Minibinder variants against a type II toxin-antitoxin system RelE/ParE family toxin

Target toxin sequence: MAPRRRRVVWAKSARQALDDVIGRIAEDSRDAARRVLSQALESASTLTSFAERGRGVPELGDPAIRELFVYSYRLLYEIRNGTVAVIGFVHGARDFDDWWQRSSLKTLLPPLTK

Starting binder sequence: MVKLDSLVKNGLVKLNPEKGIYAADIDKLTDEGFDAEEEKTGVNSKNGRAYFFVDKDDNVLEIILFEVE

Predicted starting complex, target first:
């Protein structure tokens, strides 16, 4: 099998978002928190070889910004040259709007570049 | 069973301390004498992160590791 690899990196804000979600889920179920954490990390790790497997984010028109579903959460990532950057971890469309309004990507990259 | 030292625990990111969930960058753990990634894989990962699930007595029930850059 031919190696096709991008380095997967997590933006600090995306890592913080994951940590926050895991902490909140744990209030109800520690085992559920473990499962969501494991699935999020495993799903992100597949992007090293399959970066284009996620769908385009429907709220954005940029084909370089994609998402995977981790249970009911959206793992948001940007395809770059040589890397995949996980840039968000949100629940539903309302949480996406909140995330986008606070996002440095909106301010810094309107048009997005690779 | 490995017990999470209280001094180490105080330096960790606290996802949910009441439910015993913590995290740290593996580079920081290696600098402080704990190297879970190297022990499991034989590879020193400077960009990894570890998540700790502990019980009420701070016994480590599970560590989830991944490489982050």
């Amino acid at each position: 099998m031919a190696p096709r690899r991008r380095r997967v990196v997590w933006a600090k804000s995306a890592r913080q978002a994951l940590d926050d979600v895991i902490g909140r889920i744990a209030e109800d179920s520690r085992d559920a928190a473990r499962r969501v954490l494991s699935q999020a990390l495993e799903s992100a790790s597949t992007l090293t070889s399959f970066a284009e497997r996620g769908r385009g984010v429907p709220e954005l028109g940029d084909p370089a910004i994609r998402e995977l579903f981790v249970y009911s959460y959206r793992l948001l990532y940007e395809i770059r040259n040589g890397t995949v950057a996980v840039i968000g971890f949100v629940h539903g469309a309302r949480d996406f709007d909140d995330w986008w309004q606070r996002s440095s990507l909106k301010t810094l990259l309107p048009p997005l570049t690779k | 069973m490995v017990k999470l030292d209280s001094l180490v625990k105080n330096g960790l990111v606290k996802l949910n301390p009441e439910k015993g969930i913590y995290a740290a960058d593996i580079d920081k753990l290696t600098d402080e004498g704990f190297d879970a990634e190297e022990e499991k894989t034989g590879v020193n990962s400077k960009n990894g992160r570890a998540y700790f699930f502990v019980d009420k007595d701070d016994n480590v029930l599970e560590i989830i590791l991944f490489e982050v850059e």

All structures and outcomes here are computed predictions, not measurements.

Step 1 puts Leu15Phe/Tyr51His into the starting binder, and predicted binding is greatly reduced. In the parent sequence, binder Leu15 rests against target Asp19 and Ile22, while binder Tyr51 hydrogen-bonds to Asp19 and lies against target Leu37 and Leu41. The variant cannot be placed reliably on the target. Phenylalanine may crowd the helix, or histidine may be too short to replace tyrosine, but the two effects cannot be separated.

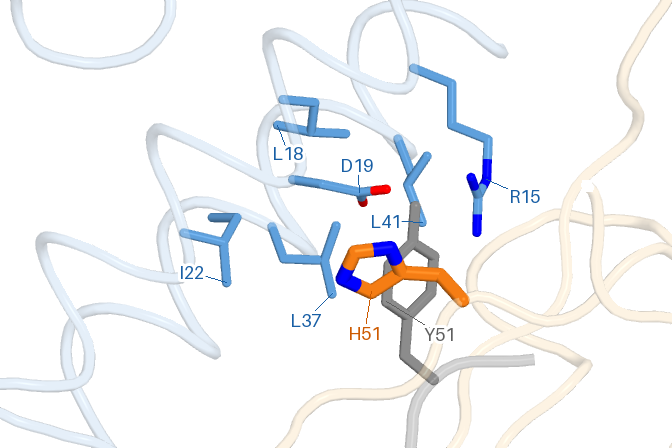
Tyr51His is shown with the old side chain gray, the new one orange, and target residues including Asp19, Leu37 and Leu41 blue. Dashes in these pictures mark polar contacts in a single prediction; the text counts only contacts that most of the models share.

Step 2 tries Val54Gln, and the modelled interaction gets much weaker. Binder Val54, in the third strand, hydrogen-bonds to target Arg30 through its backbone. Glutamine could make the same bond, yet no dependable complex emerges. Valine's branched side chain favors strands and may help hold this backbone in place.

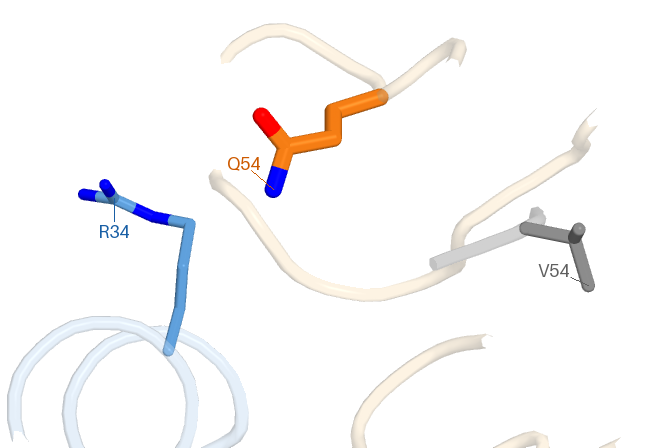
Val54Gln is overlaid on the parent's pose near target Arg34.

With Val54Tyr in step 3, the binder is predicted to bind far worse. Its placement is again uncertain, so the fate of the bond to target Arg30 is unknown. Both a flexible amide and a large aromatic ring do poorly here, suggesting a need for a compact hydrophobic residue.

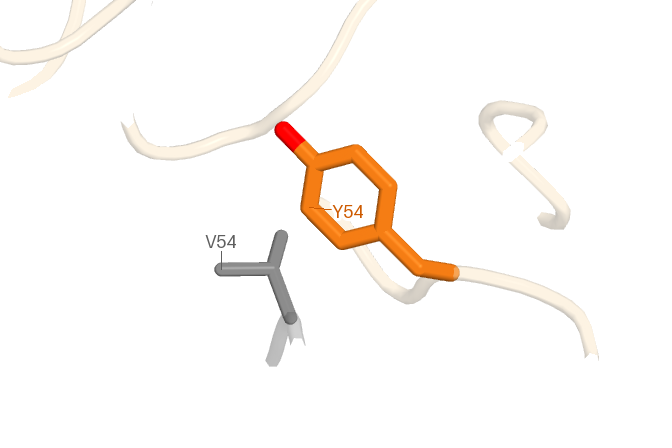
Val54Tyr is overlaid on the parent's pose, with no target residue close enough to draw.

Step 4 makes Leu15His, which sharply reduces predicted binding. Leucine lies against target Asp19 and Ile22, whereas the histidine variant has no trustworthy bound arrangement. A rigid, polar ring may fit this helix surface less well than an aliphatic chain. The starting design remains the parent sequence.

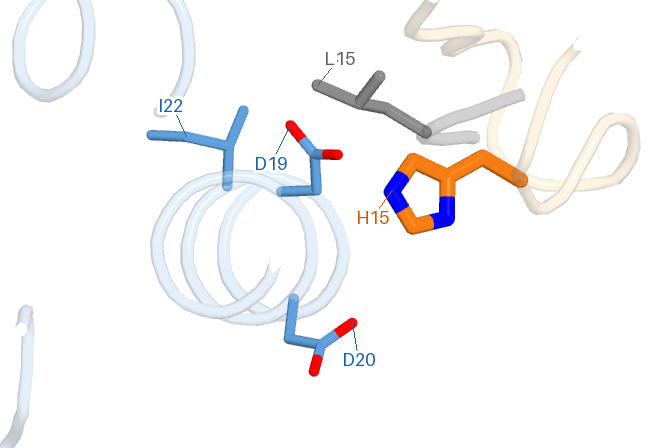
Leu15His appears beside target Asp19, Asp20 and Ile22.

Step 5 introduces Phe66Leu, and the modelled interaction gets much stronger. From the fourth strand, leucine touches the same target residues as phenylalanine, Trp10 and Leu41. Elsewhere, binder Lys19 gains hydrogen bonds to the backbone of target Ala26 and Glu27. The smaller side chain may cover the hydrophobic patch while letting the whole binder settle more comfortably. This variant becomes the parent sequence.

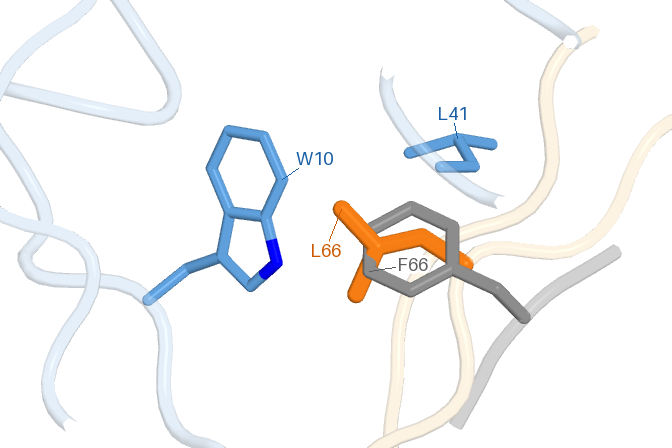
Phe66Leu is shown with target Trp10 and Leu41.

In step 6, Lys19Glu reduces predicted binding. Glutamate in this binder loop keeps the backbone hydrogen bond to target Arg30 and touches Ala26 and Arg30, but loses the bonds to the target backbone at Ala26 and Glu27. The salt bridge from binder Asp25 to target Arg15 also disappears. Carbonyls exposed at the end of a helix probably suit lysine's positive, hydrogen-donating tip better than a carboxylate.

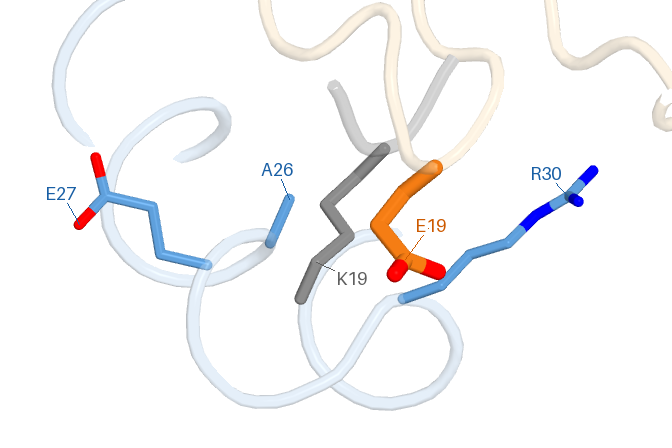
Lys19Glu is shown with target Ala26, Glu27 and Arg30.

Step 7 makes Leu65Ala, and the design is predicted to bind better. Both side chains only graze target Leu41, so direct contact does not explain the gain. Binder Lys19 and Ile21 now lean on target Arg30, and binder Arg49 on target Arg15. Meanwhile, binder Leu15 leaves target Ile22, binder Asn16 loses its bond to the target's Gly23 backbone, and Lys19 stops packing against target Ala26. A small shift in seating seems plausible. The mutation is kept.

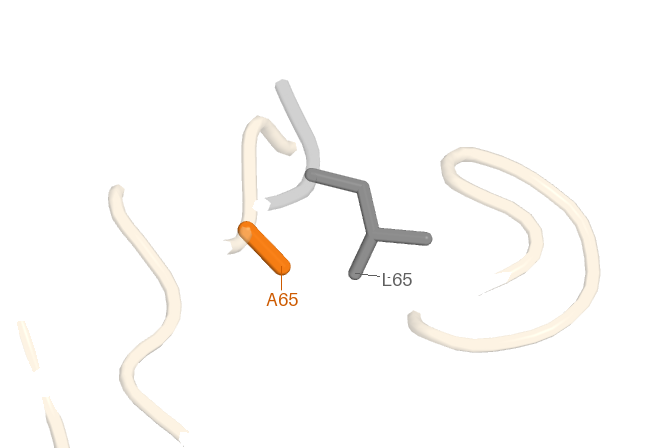
Leu65Ala is shown with no target residue near enough to draw.

Step 8 tests Leu15Lys, and predicted binding falls steeply. The parent's leucine still touches target Asp19, but the lysine variant yields no reliable complex. Although lysine could in principle pair with that aspartate, leucine's nonpolar bulk appears to matter more.

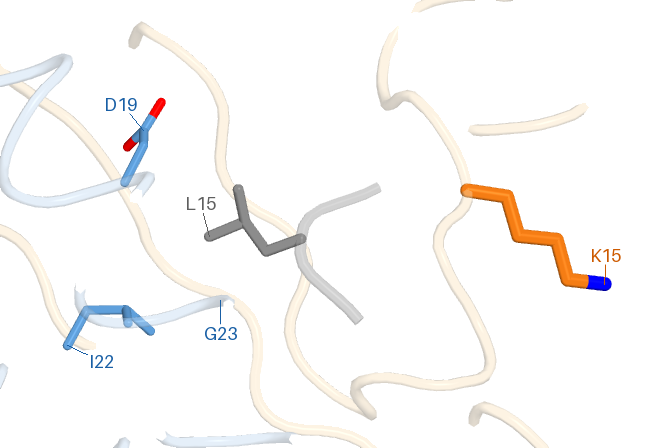
Leu15Lys is overlaid on the parent's pose beside target Asp19, Ile22 and Gly23.

With Glu69Val in step 9, the modelled interaction gets weaker. The binder's terminal glutamate touches target Val9 and Ala11, shares a backbone-to-backbone hydrogen bond with Trp10, and forms a salt bridge with Arg80. Valine retains only the Val9 contact. The charge pair probably helps hold the binder's tail along the target strand.

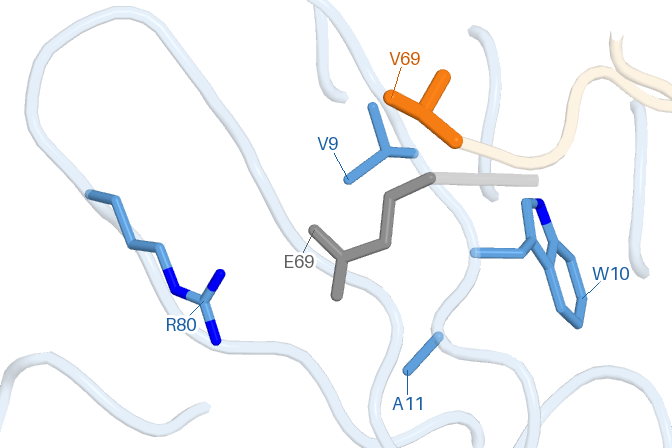
Glu69Val appears with target Val9, Trp10, Ala11 and Arg80.

Step 10 tries Leu15Arg, and the binder is predicted to bind much worse. The leucine resting on target Asp19 is gone, and the model is too uncertain to show what arginine does instead. As with lysine, an opposite charge near the aspartate seems a poor trade for a hydrophobic side chain.

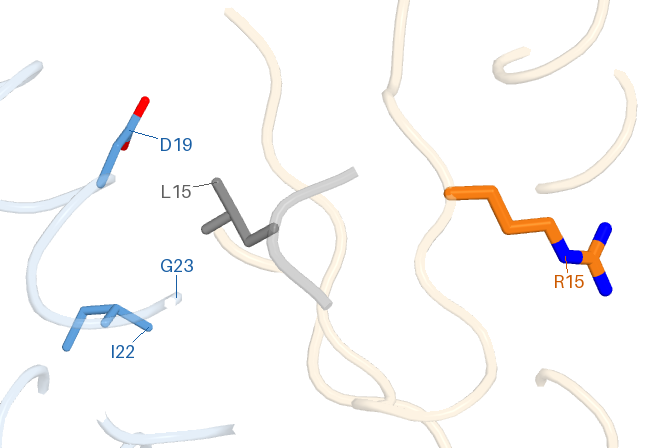
Leu15Arg is overlaid on the parent's pose near target Asp19, Ile22 and Gly23.

Step 11 combines Arg49Ala/Tyr51His, and predicted binding is greatly reduced. In the parent sequence, binder Arg49 forms a salt bridge with target Asp19 and lies against target Arg15 despite their like charges. Binder Tyr51 hydrogen-bonds to the same aspartate and touches target Leu37. The variant has no credible placement. Changing both polar partners of Asp19 may remove an anchor, though neither mutation is tested alone.

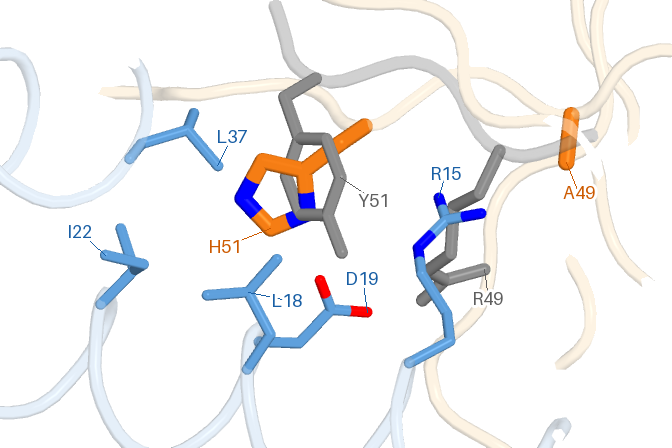
Arg49Ala/Tyr51His is shown with target residues including Arg15, Asp19 and Leu37.

In step 12, Asn16Val makes the modelled interaction much weaker. Valine keeps asparagine's contact with target Ala26 and adds one with Gly23. However, nearby binder Lys19 loses its hydrogen bonds to the target backbone at Ala26 and Glu27, along with its packing against Arg30. Asparagine often stabilizes turns, and here it may shape the loop that presents the lysine.

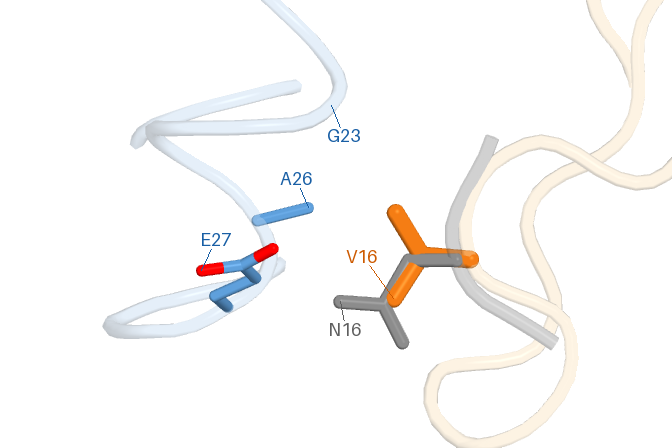
Asn16Val appears beside target Gly23, Ala26 and Glu27.

Step 13 makes Glu62Asp, and predicted binding is essentially unchanged. The shorter acid keeps the salt bridge with target Arg34 but no longer packs against it, a difference that seems to cost little. The parent sequence keeps Glu62.

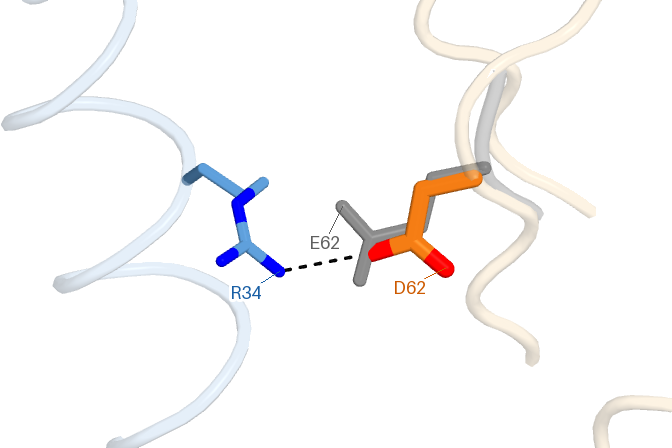
Glu62Asp is shown with target Arg34.

Step 14 pairs Asp25Tyr/Val54Gln, and the design is predicted to bind far worse. Binder Asp25 has no consistent target contact in this parent, while Val54 supplies its backbone bond to target Arg30. No reliable bound structure results. Val54Gln was damaging alone in step 2 and may suffice to explain this, leaving the effect of Asp25Tyr unknown.

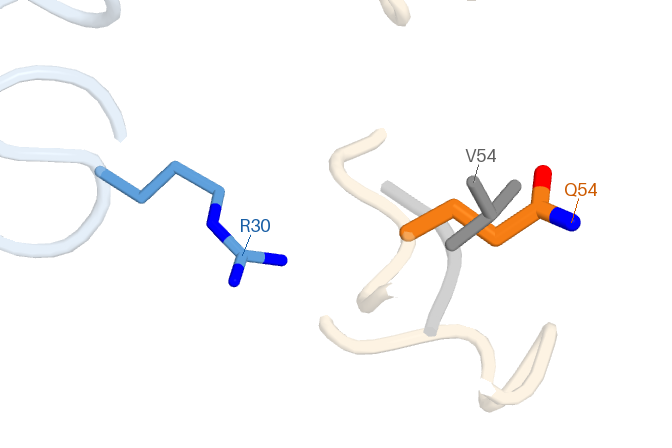
Val54Gln is shown near target Arg30.

With Gly20Trp in step 15, predicted binding drops sharply. Binder Gly20 only brushes target Arg30, and the tryptophan variant cannot be positioned with confidence. The glycine sits between binder Lys19 and Ile21, which both contact that arginine, so a bulky ring may crowd the interface or distort the local backbone.

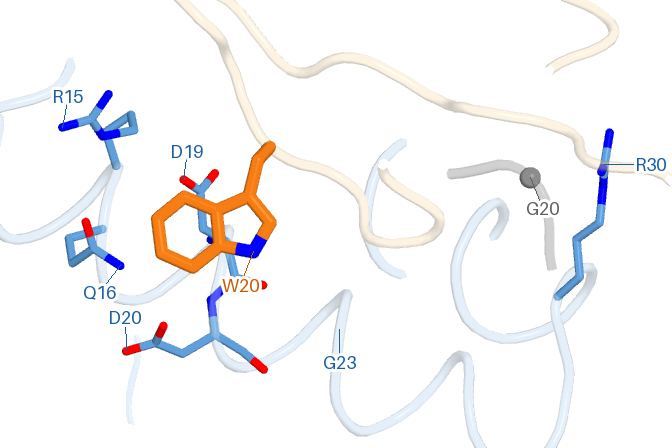
Gly20Trp is overlaid on the parent's pose with target residues including Asp19, Gly23 and Arg30.

Step 16 introduces Glu62Leu/Val68Leu, and the modelled interaction gets stronger. Binder Leu62 gives up the salt bridge with target Arg34 but still lies against it. In the binder's tail, Leu68 touches target Arg15, whereas valine touched Lys12. Leucine can pack along the nonpolar stretch of an arginine side chain, which may help at either site. Both mutations enter the parent sequence.

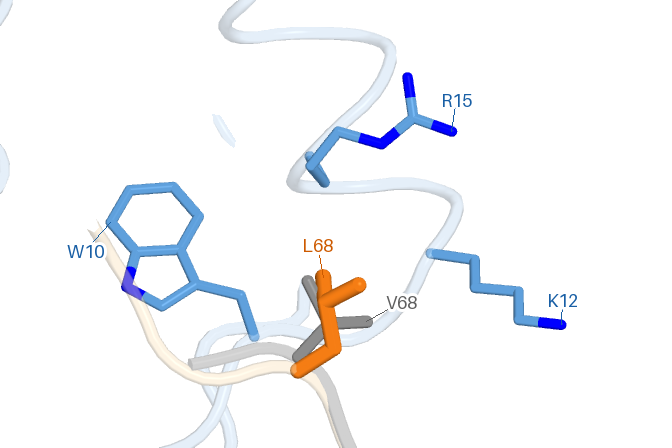
Val68Leu appears with target Trp10, Lys12 and Arg15.

Step 17 applies Leu68Val, and the binder is predicted to bind about as well as the parent. The contact moves from target Arg15 back to Lys12, and either long side chain seems an adequate packing partner. Leu68 stays.

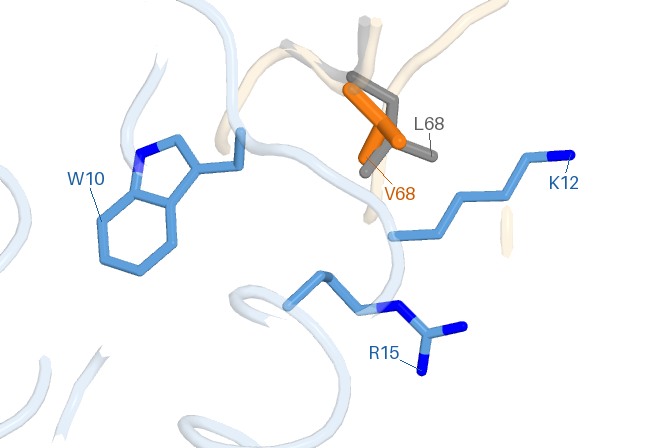
Leu68Val is shown with target Trp10, Lys12 and Arg15.

Step 18 applies Leu62Glu, and the modelled interaction holds roughly steady. The salt bridge with target Arg34 returns, while binder Ile21 loses contact with target Arg30. Neither single reversal clearly undoes the gain of step 16, so neither leucine can take the credit alone. Leu62 stays.

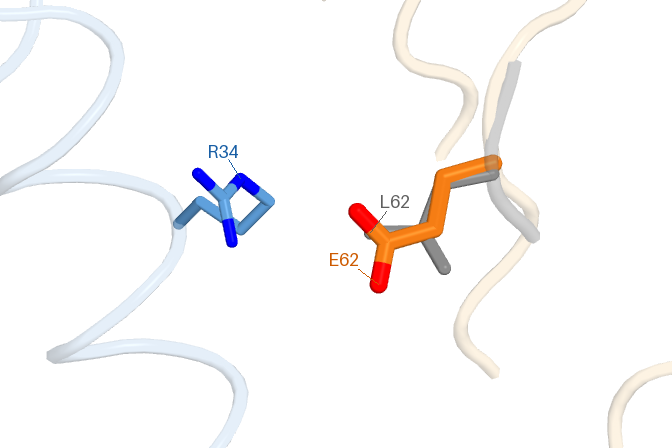
Leu62Glu is shown beside target Arg34.

The best design overall is that of step 16, which carries Glu62Leu/Leu65Ala/Phe66Leu/Val68Leu. It has a confidently modelled interface and is predicted to bind far better than the start.

Final binder sequence: MVKLDSLVKNGLVKLNPEKGIYAADIDKLTDEGFDAEEEKTGVNSKNGRAYFFVDKDDNVLLIIALELE

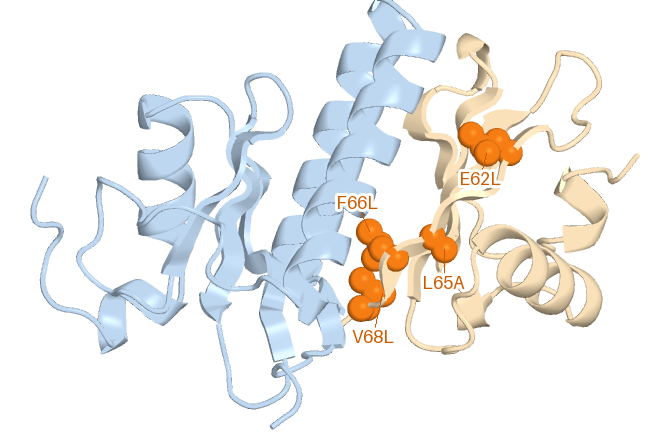
The final complex shows the target in pale blue and the binder in pale orange, with side chains that differ from the start as orange spheres.

The predictions favor a binder that lays hydrophobic strand residues across the target's helices. Binder Phe53 and Ile64, neither varied here, cover the surface around target Leu37. At binder position 66, leucine is strongly preferred to phenylalanine against target Trp10 and Leu41, and alanine is preferred to leucine at neighboring position 65. Around target Asp19, the favored binder residues are a nonpolar Leu15, a positive Arg49 and a hydrogen-bonding Tyr51.

At the edges, the predictions favor binder Lys19 reaching the target backbone at Ala26 and Glu27, with Asn16, a small Gly20 and a compact Val54 retained. They also favor an acidic binder residue 69 near target Arg80, where binder Glu67 and Glu69 pair with the backbone of target Trp10. Binder position 62 tolerates leucine or either acid, and position 68 takes leucine or valine. The binder changes to avoid are histidine or a positive charge at 15, valine at 16 or 69, glutamate at 19, tryptophan at 20, glutamine or tyrosine at 54, and the joint loss of Arg49 and Tyr51.